The target was a double-headed protease inhibitor from submandibular gland, taken from Amniota, and the chain used may be only one domain of it.

Target sequence: MTCSGDQESRKGVFSQGRQIDCGEFRDPKVYCTRESNPHCGSDGQTYGNKCAFCKAMVKSGGKINLKHQGKC

Starting binder, a minibinder of 82 residues: SSKIKVSVPEAKDMVKDMQAYAKKVANDPKYGDEAKEYARLMIEHGDEFVKGAKDPDQANIDANQQADNFDDLKKIAAKDAS

The two are predicted to dock like this:
């Protein structure tokens, strides 16, 4: 009914191999702010925060996964 | 896939270039409210970055993040320009 799309079938990115729930960051057009909380992606890129990482993961269709928290 | 970092001045130049585009979007009446608001956020964060960036590793992370926002702004703005 209301706001169901948030909690719905989209609990994080599908097929994610790591325990990361992208939740509110699933929208690929979300503007990511400057919060510093680095995440290392399986593509070798350091993402500045969870928002940036989750956006990249969603845009990749789940091909990018979390390698570990922190800088690569 | 790139492992090469740019210098802090180069990262600032990148952000300034993206900011110049955002200013055009923010000031052109043909763009809608979504594009203009996104552009205003980019301008504000670009100013903060240019004034504050000192650490090369962090500057590269932040500039890459702004580049992603820039790509999204272009997509949003394209809906208004067509």
């Amino acid at each position: 009914m209301t706001c169901s799309g948030d909690q719905e079938s989209r609990k994080g990115v599908f097929s994610q191999g790591r325990q990361i729930d992208c939740g509110e960051f699933r929208d690929p057009k979300v503007y990511c702010t400057r919060e510093s909380n680095p995440h290392c992606g399986s593509d070798g890129q350091t993402y500045g925060n969870k928002c940036a990482f989750c956006k990249a993961m969603v845009k990749s269709g789940g091909k990018i996964n979390l390698k570990h928290q922190g800088k690569c | 896939s790139s492992k090469i970092k740019v210098s802090v001045p180069e990262a600032k130049d990148m952000v300034k270039d993206m900011q110049a585009y955002a200013k055009k979007v923010a000031n052109d009446p043909k763009y809608g409210d979504e594009a203009k608001e996104y552009a205003r956020l980019m301008i504000e964060h670009g100013d903060e970055f240019v004034k504050g960036a000192k650490d090369p590793d962090q500057a590269n992370i932040d500039a890459n993040q702004q580049a992603d926002n820039f790509d999204d702004l272009k997509k949003i703005a394209a809906k208004d320009a067509s």

Every structure and every outcome described here came from computation, and no laboratory measurement stands behind any of them.

### Mutant 1: positions 65 and 69

The first mutant carried two mutations in the binder's helix 3, Q to L at position 65 and N to V at position 69. Predicted affinity decreased, so the starting design remained the best design so far. In that design, binder Q65 hydrogen-bonded to the backbone of target C32 and T33 and packed against C32 and A52. Binder N69 lay against target Y31 and hydrogen-bonded to K55. The mutant's pose was not reliable enough to read new contacts. A likely reason for the drop is that leucine and valine side chains cannot form hydrogen bonds, though the pair cannot be separated.

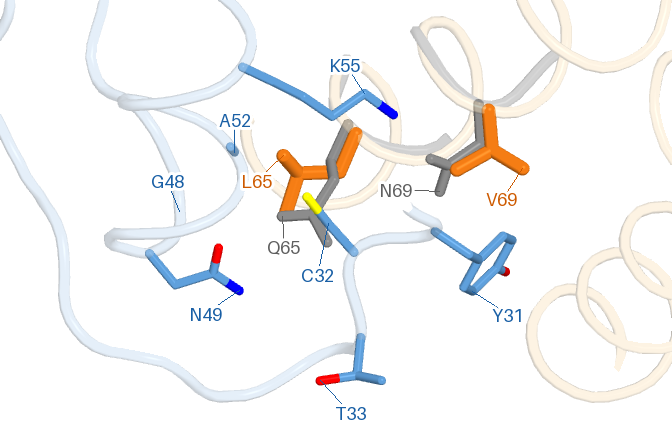
Q to L at position 65 and N to V at position 69, laid onto the earlier design's pose, with the old side chains gray, the new ones orange and target residues Y31, C32, T33, G48, N49, A52 and K55 blue. Here and below, any dashes link polar atoms that lie close in one sampled model; the text follows the consensus of the predictions, so the two can differ.

### Mutant 2: positions 41 and 76

Next came L to A at position 41 in helix 2, together with I to Y at position 76 in helix 3. Predicted affinity stayed about level, and the starting design was kept. The smaller A41 still packed on target Y31, but the backbone hydrogen bond from position 41 to Y31 was gone. At the other site, I76 had packed on target K29; Y76 did the same and added hydrogen bonds to the backbone of P28 and K29. Binder D68 lost its salt bridge with target K55, and N69 exchanged its hydrogen bond to K55 for one to Y31. Gains and losses may have offset each other, but the two mutations were never tested apart.

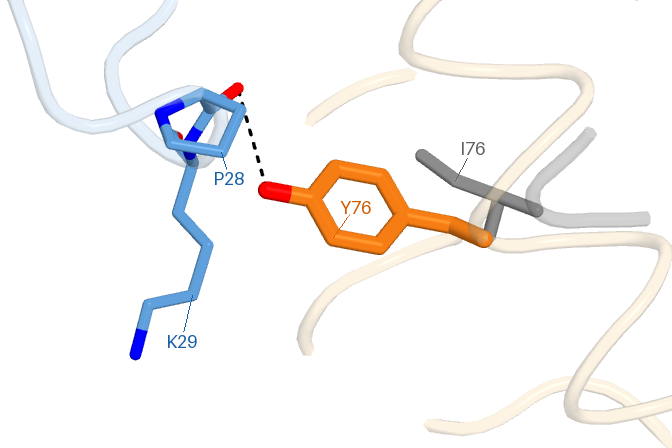
I to Y at position 76, with target residues P28 and K29.

### Mutant 3: position 56

This mutant had a single mutation, P to K at position 56 in helix 3. Predicted affinity was essentially unchanged, so the starting design stayed in place. Neither P56 nor K56 had a lasting contact with the target, which fits the flat result. The one recorded loss was elsewhere, the hydrogen bond between binder N69 and target K55.

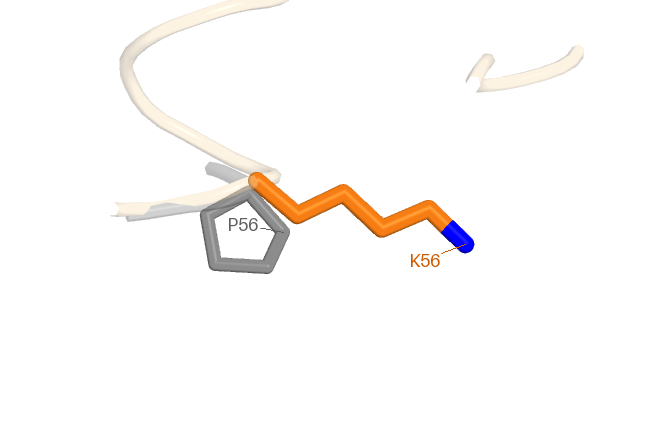
P to K at position 56, where no target residue is close enough to be drawn.

### Mutant 4: position 2

S to P at position 2, in the loop at the start of the binder, left predicted affinity about where it was. The starting design was still the best design so far. S2 had made only a marginal contact with target Q45, and P2 made none that lasted. With so little contact to lose, a small effect is unsurprising.

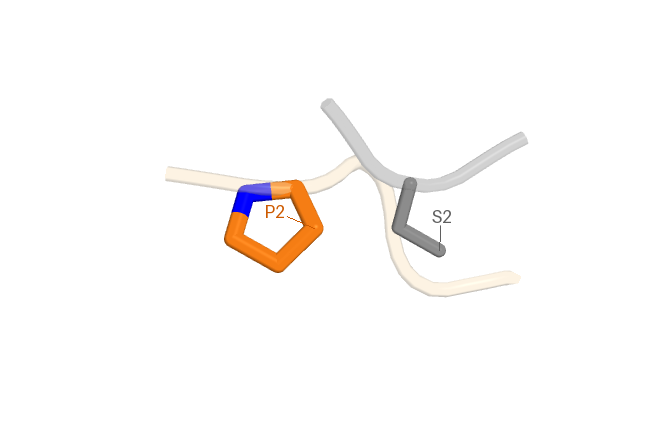
S to P at position 2, where no target residue is close enough to be drawn.

### Mutant 5: positions 61 and 79

Two helix 3 mutations were combined here, I to V at position 61 and K to E at position 79. Predicted affinity showed no clear change, and neither mutation was carried forward. I61 had packed on target T46, whereas the smaller V61 made only light contact with T46, Y47 and G48. At position 79, a lysine facing target K29, positive against positive, became a glutamate in a salt bridge with it. Meanwhile binder D68 lost its salt bridge with target K55. The better charge match may have been offset by the losses, but the pair does not show what either mutation did alone.

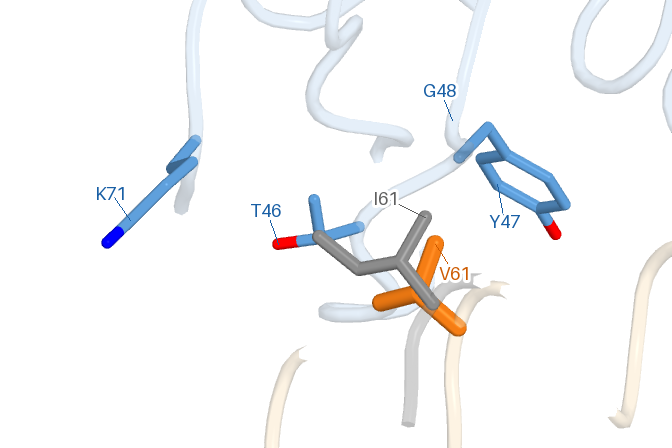
I to V at position 61, with target residues T46, Y47, G48 and K71.

### Mutant 6: position 34

In helix 2, E to K at position 34 reversed a charge. Predicted affinity held roughly steady, and the starting design was retained. E34 had only grazed target K29, while K34 placed a second positive charge near it. Other contacts went too: the backbone hydrogen bond from binder L41 to target Y31, and the links from D68 and N69 to K55. Like charges repel, so a decrease might have been expected; the contacts do not explain why none was predicted.

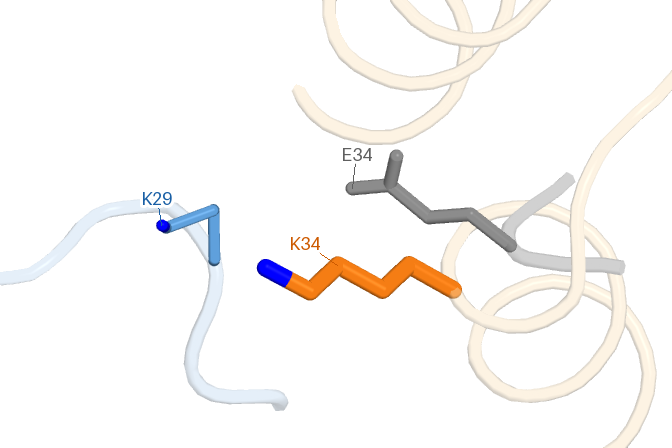
E to K at position 34, with target residue K29.

### Mutant 7: position 76

Position 76 returned, this time as I to P. Predicted affinity decreased, and the starting design kept its place. I76 had packed on target K29 from within helix 3. The model did not settle on a trustworthy pose for the mutant, so P76 has no contacts to compare. Proline fits poorly inside a helix, which probably contributed; tyrosine at this position, tested alongside a second mutation, had brought no such drop.

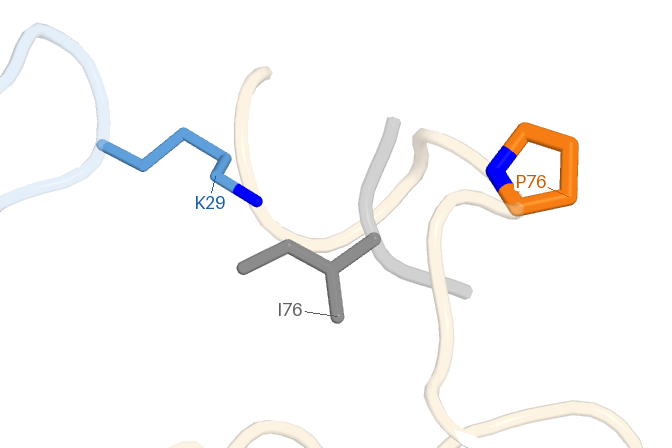
I to P at position 76, laid onto the earlier design's pose, with target residue K29.

### Mutant 8: positions 3 and 38

This mutant joined K to P at position 3, in the binder's first loop, with Y to F at position 38 in helix 2. Predicted affinity increased by a large margin, and the mutant became the best design so far. K3 had no stable contact with the target, while P3 packed on Q45. Y38 had packed on target Y31 and hydrogen-bonded to the backbone of K29; F38 gave up that bond and packed on both K29 and Y31. Nearby, binder E34 now packed on K29, and E48 packed on R34 and gained a backbone hydrogen bond to it. L41 and H45 each lost a hydrogen bond to Y31, and H45 no longer packed on T33. The added nonpolar contact may have outweighed the lost hydrogen bonds, but the gain belongs to the pair.

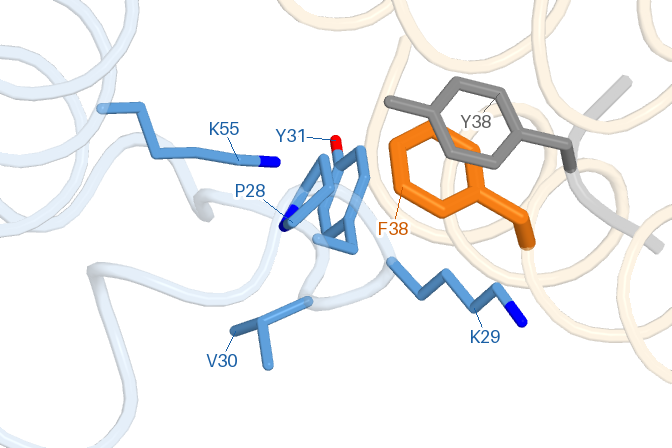
Y to F at position 38, with target residues P28, K29, V30, Y31 and K55.

### Mutant 9: position 62

Built on the new best, this mutant had D to N at position 62 in helix 3. Predicted affinity decreased, and the mutation was dropped. D62 had packed on target R34 and formed a salt bridge with it. N62 is similar in size but uncharged, and it made only slight contact with R34. Losing the charge pair is the likely cause.

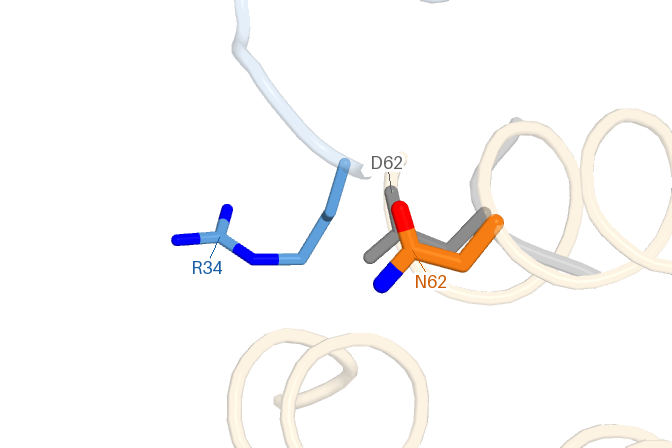
D to N at position 62, with target residue R34.

### Mutant 10: positions 48 and 65

E to R at position 48 in helix 2 was paired with Q to K at position 65 in helix 3. Predicted affinity decreased sharply, and the best design so far did not change. E48 had packed on target R34 and hydrogen-bonded to it through its own backbone. Q65 had hydrogen-bonded to the backbone of T33 and packed on A52. The mutant's predicted pose was too uncertain to show what replaced these contacts. An arginine at position 48 would probably repel target R34, but the share due to each mutation is unknown.

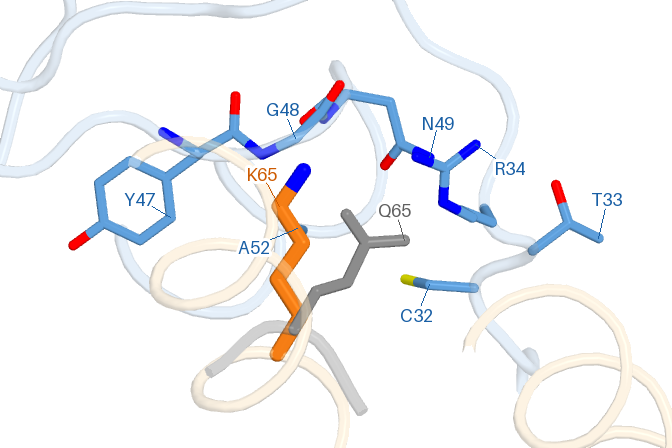
Q to K at position 65, laid onto the earlier design's pose, with target residues C32, T33, R34, Y47, G48, N49 and A52.

### Mutant 11: position 58

At position 58 in helix 3, Q to K gave no clear change in predicted affinity, and Q58 was kept. Q58 had lightly touched target R34 and K71. K58 sat near R34 with the same positive charge. Around it, binder Q65 gained a hydrogen bond to the backbone of C32 and packed there, while E48 lost its packing and backbone hydrogen bond at R34. This exchange may account for the even result.

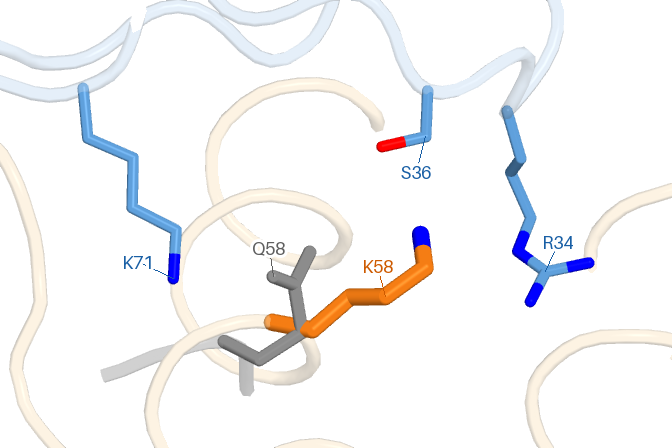
Q to K at position 58, with target residues R34, S36 and K71.

### Mutant 12: positions 58 and 65

The same region was changed again, with Q to G at position 58 and Q to H at position 65. Predicted affinity decreased greatly, and both glutamines stayed. The light touch of Q58 on target R34 and K71 was at stake, as were Q65's hydrogen bond to the backbone of T33 and its packing on A52. The model could not place the mutant with confidence, so its new contacts are unknown. Glycine makes a helix more flexible, which may have hurt, though the histidine could be equally responsible.

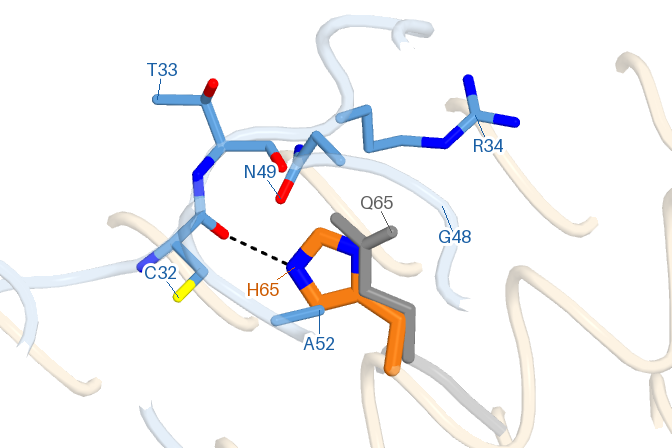
Q to H at position 65, with target residues C32, T33, R34, G48, N49 and A52.

### Mutant 13: position 41

L to F at position 41, in helix 2, lowered predicted affinity, and L41 was kept. Leucine and phenylalanine both packed on target Y31, and no other contact was recorded as changing. The contacts therefore do not explain the decrease, although phenylalanine's greater bulk may have fitted less well.

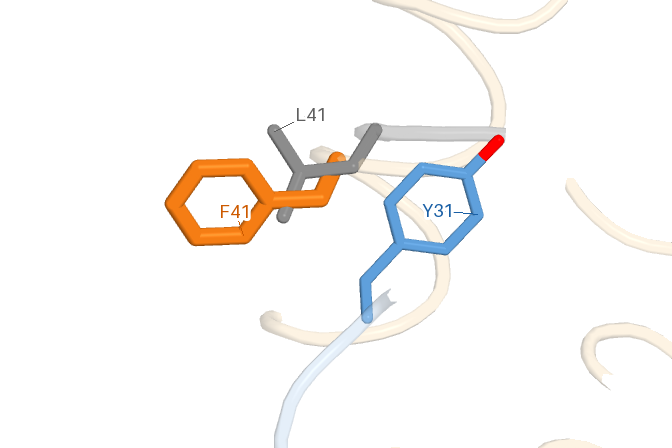
L to F at position 41, with target residue Y31.

### Mutant 14: position 66

Q to V at position 66 in helix 3 brought a large decrease in predicted affinity, and the mutation went no further. Q66 had made only slight contact with target Y31, and V66 made no lasting contact. Binder H45 gained a hydrogen bond to Y31 and packing on R34, and N69 gained a hydrogen bond to Y31. Against that, N69 lost its packing on C32 and its hydrogen bond to the C32 backbone, and E48 lost its backbone hydrogen bond to R34. Valine's side chain cannot hydrogen-bond as glutamine's can, which may matter here, but the contacts do not fully explain so large a drop.

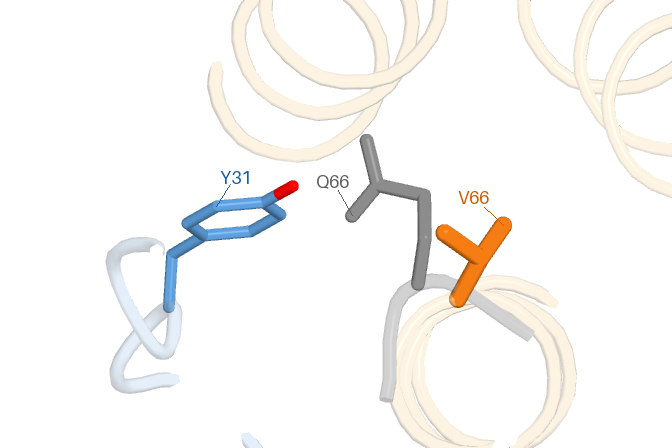
Q to V at position 66, with target residue Y31.

### Mutant 15: position 49

F to P at position 49, in helix 2, also caused predicted affinity to fall a long way, so F49 remained. F49 had packed on target T33 and R34, and P49 kept only the contact with R34. Binder E48 and D62 stopped packing on R34, and N69 lost its hydrogen bond to the backbone of C32. The likely reason is that proline removes a large aromatic surface and suits a helix badly.

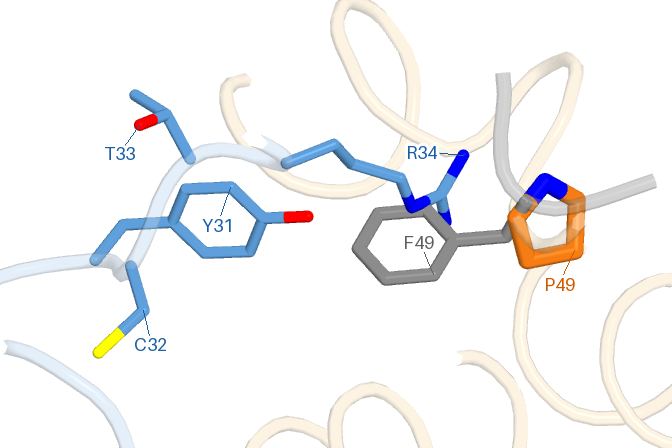
F to P at position 49, with target residues Y31, C32, T33 and R34.

### Mutant 16: position 34

Position 34 was revisited with E to N. Predicted affinity increased, and this mutant became the best design so far. E34 had packed on target K29 and formed a salt bridge with it. N34 kept the packing but, being uncharged, lost the salt bridge. The contacts alone would not have suggested a gain, and its cause remains open.

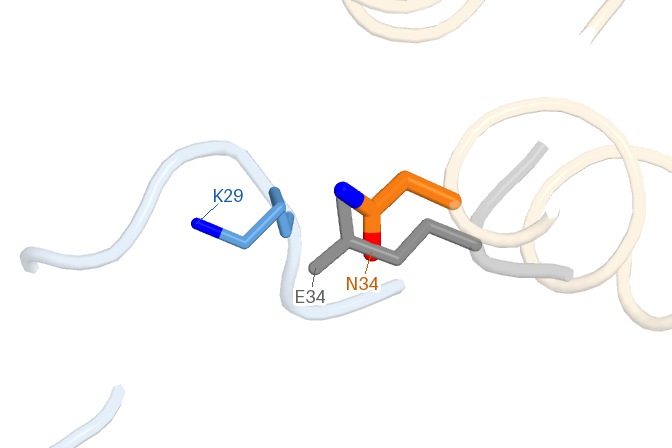
E to N at position 34, with target residue K29.

### Mutant 17: position 68

D to E at position 68 in helix 3 kept the negative charge on a longer side chain. Predicted affinity decreased, and D68 stayed. D68 had barely reached target K59, whereas E68 packed on K59 and formed a salt bridge with it. On contacts alone this looked like an improvement, so they do not explain the result.

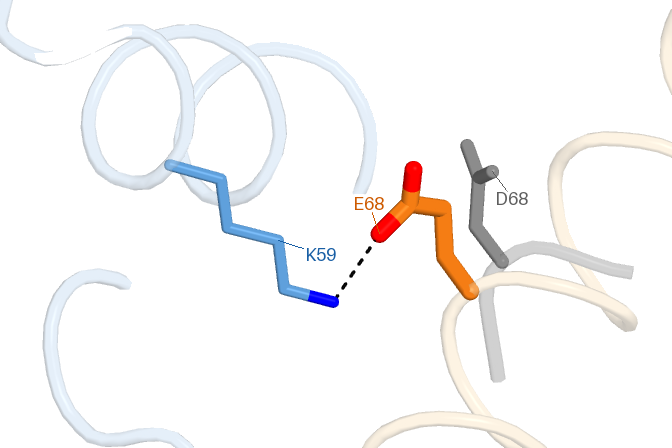
D to E at position 68, with target residue K59.

### Mutant 18: position 69

N to Q at position 69, in helix 3, kept the side-chain amide and lengthened the side chain. Predicted affinity increased strongly, and the mutant became the best design so far. Both residues packed on target Y31 and C32 and hydrogen-bonded to the C32 backbone; Q69 added a hydrogen bond to K55. Elsewhere, binder H45 packed on T33, Q65 hydrogen-bonded to the C32 backbone, and D68 formed a backbone hydrogen bond to K59, while E48 no longer packed on R34. The longer side chain probably helped by reaching K55 without giving up C32.

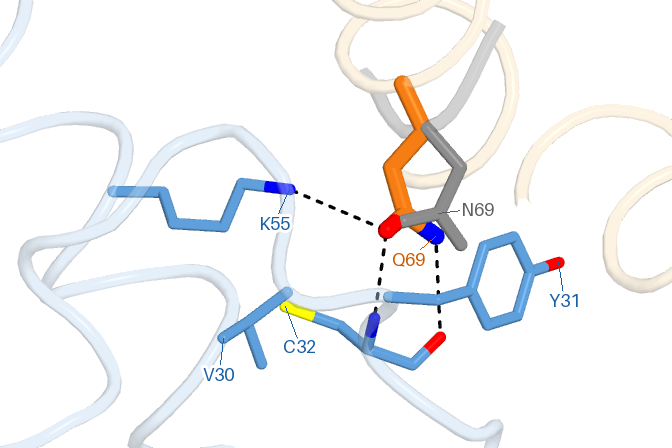
N to Q at position 69, with target residues V30, Y31, C32 and K55.

### Mutant 19: position 72

D to Y at position 72, in helix 3, produced a large decrease in predicted affinity, and D72 was kept. D72 had formed salt bridges with target K55 and K59. Y72 packed on P28 and K29 instead. Binder N34 lost its packing on K29, D68 its backbone hydrogen bond to K59, and Q69 its hydrogen bond to K55. The new aromatic contact probably did not make up for losing a negative charge beside two lysines.

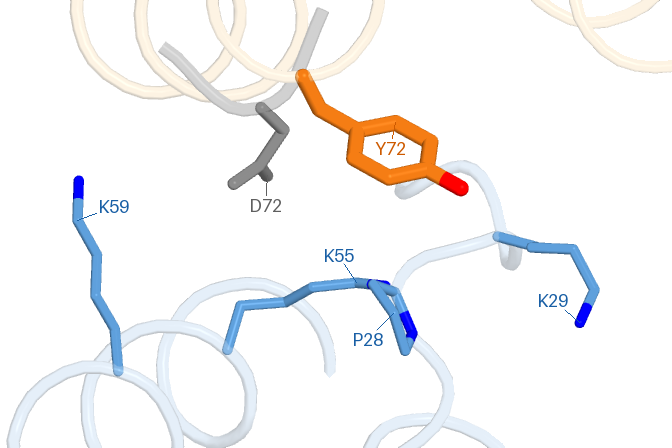
D to Y at position 72, with target residues P28, K29, K55 and K59.

### What this target wants from a binder

The best design overall was the mutant with Q69, which also carried P3, N34 and F38. Its predicted affinity was far higher than that of the starting design.

Final binder: SSPIKVSVPEAKDMVKDMQAYAKKVANDPKYGDNAKEFARLMIEHGDEFVKGAKDPDQANIDANQQADQFDDLKKIAAKDAS

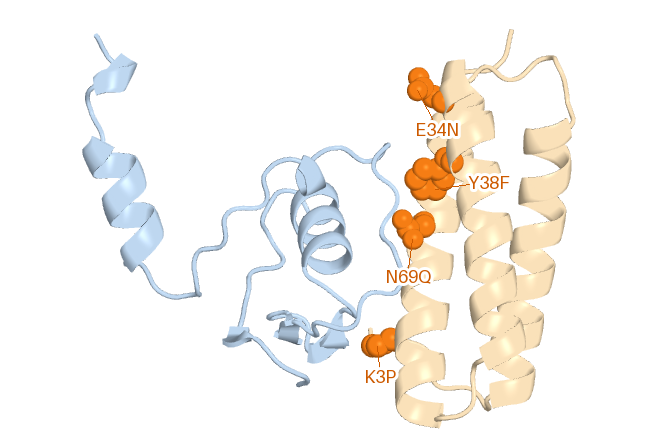
The whole final complex, with the target in pale blue, the binder in pale orange and the side chains that differ from the start as orange spheres.

The predictions favor a helix 2 that lays nonpolar side chains along target Y31. F38, L41 and M42 do this in the final design, with H45 beside them reaching T33. Leucine was favored over phenylalanine at position 41, while alanine there was tested only with a second mutation. F38 arrived together with P3, so their merits remain joined. At position 34, next to K29, asparagine was favored over glutamate for reasons the contacts do not show. F49 is best left as a large aromatic against R34.

Helix 3 is favored when it is polar where it meets the C32 and T33 backbone. Glutamine suits position 69, and Q65 looks worth keeping, since every mutant that changed it fared worse, though always with a second mutation present. Q66 should also stay. Acids belong near the target's basic residues: D62 facing R34, and D72 facing K55 and K59. Position 68 is a caution, because a longer acid gained a salt bridge there and still lost predicted affinity.

The predictions advise against proline within the helices at positions 49 and 76, and against removing the charge at positions 62 or 72. Positions 2, 56 and 58 tolerated single mutations with little change, so they appear to offer less to gain.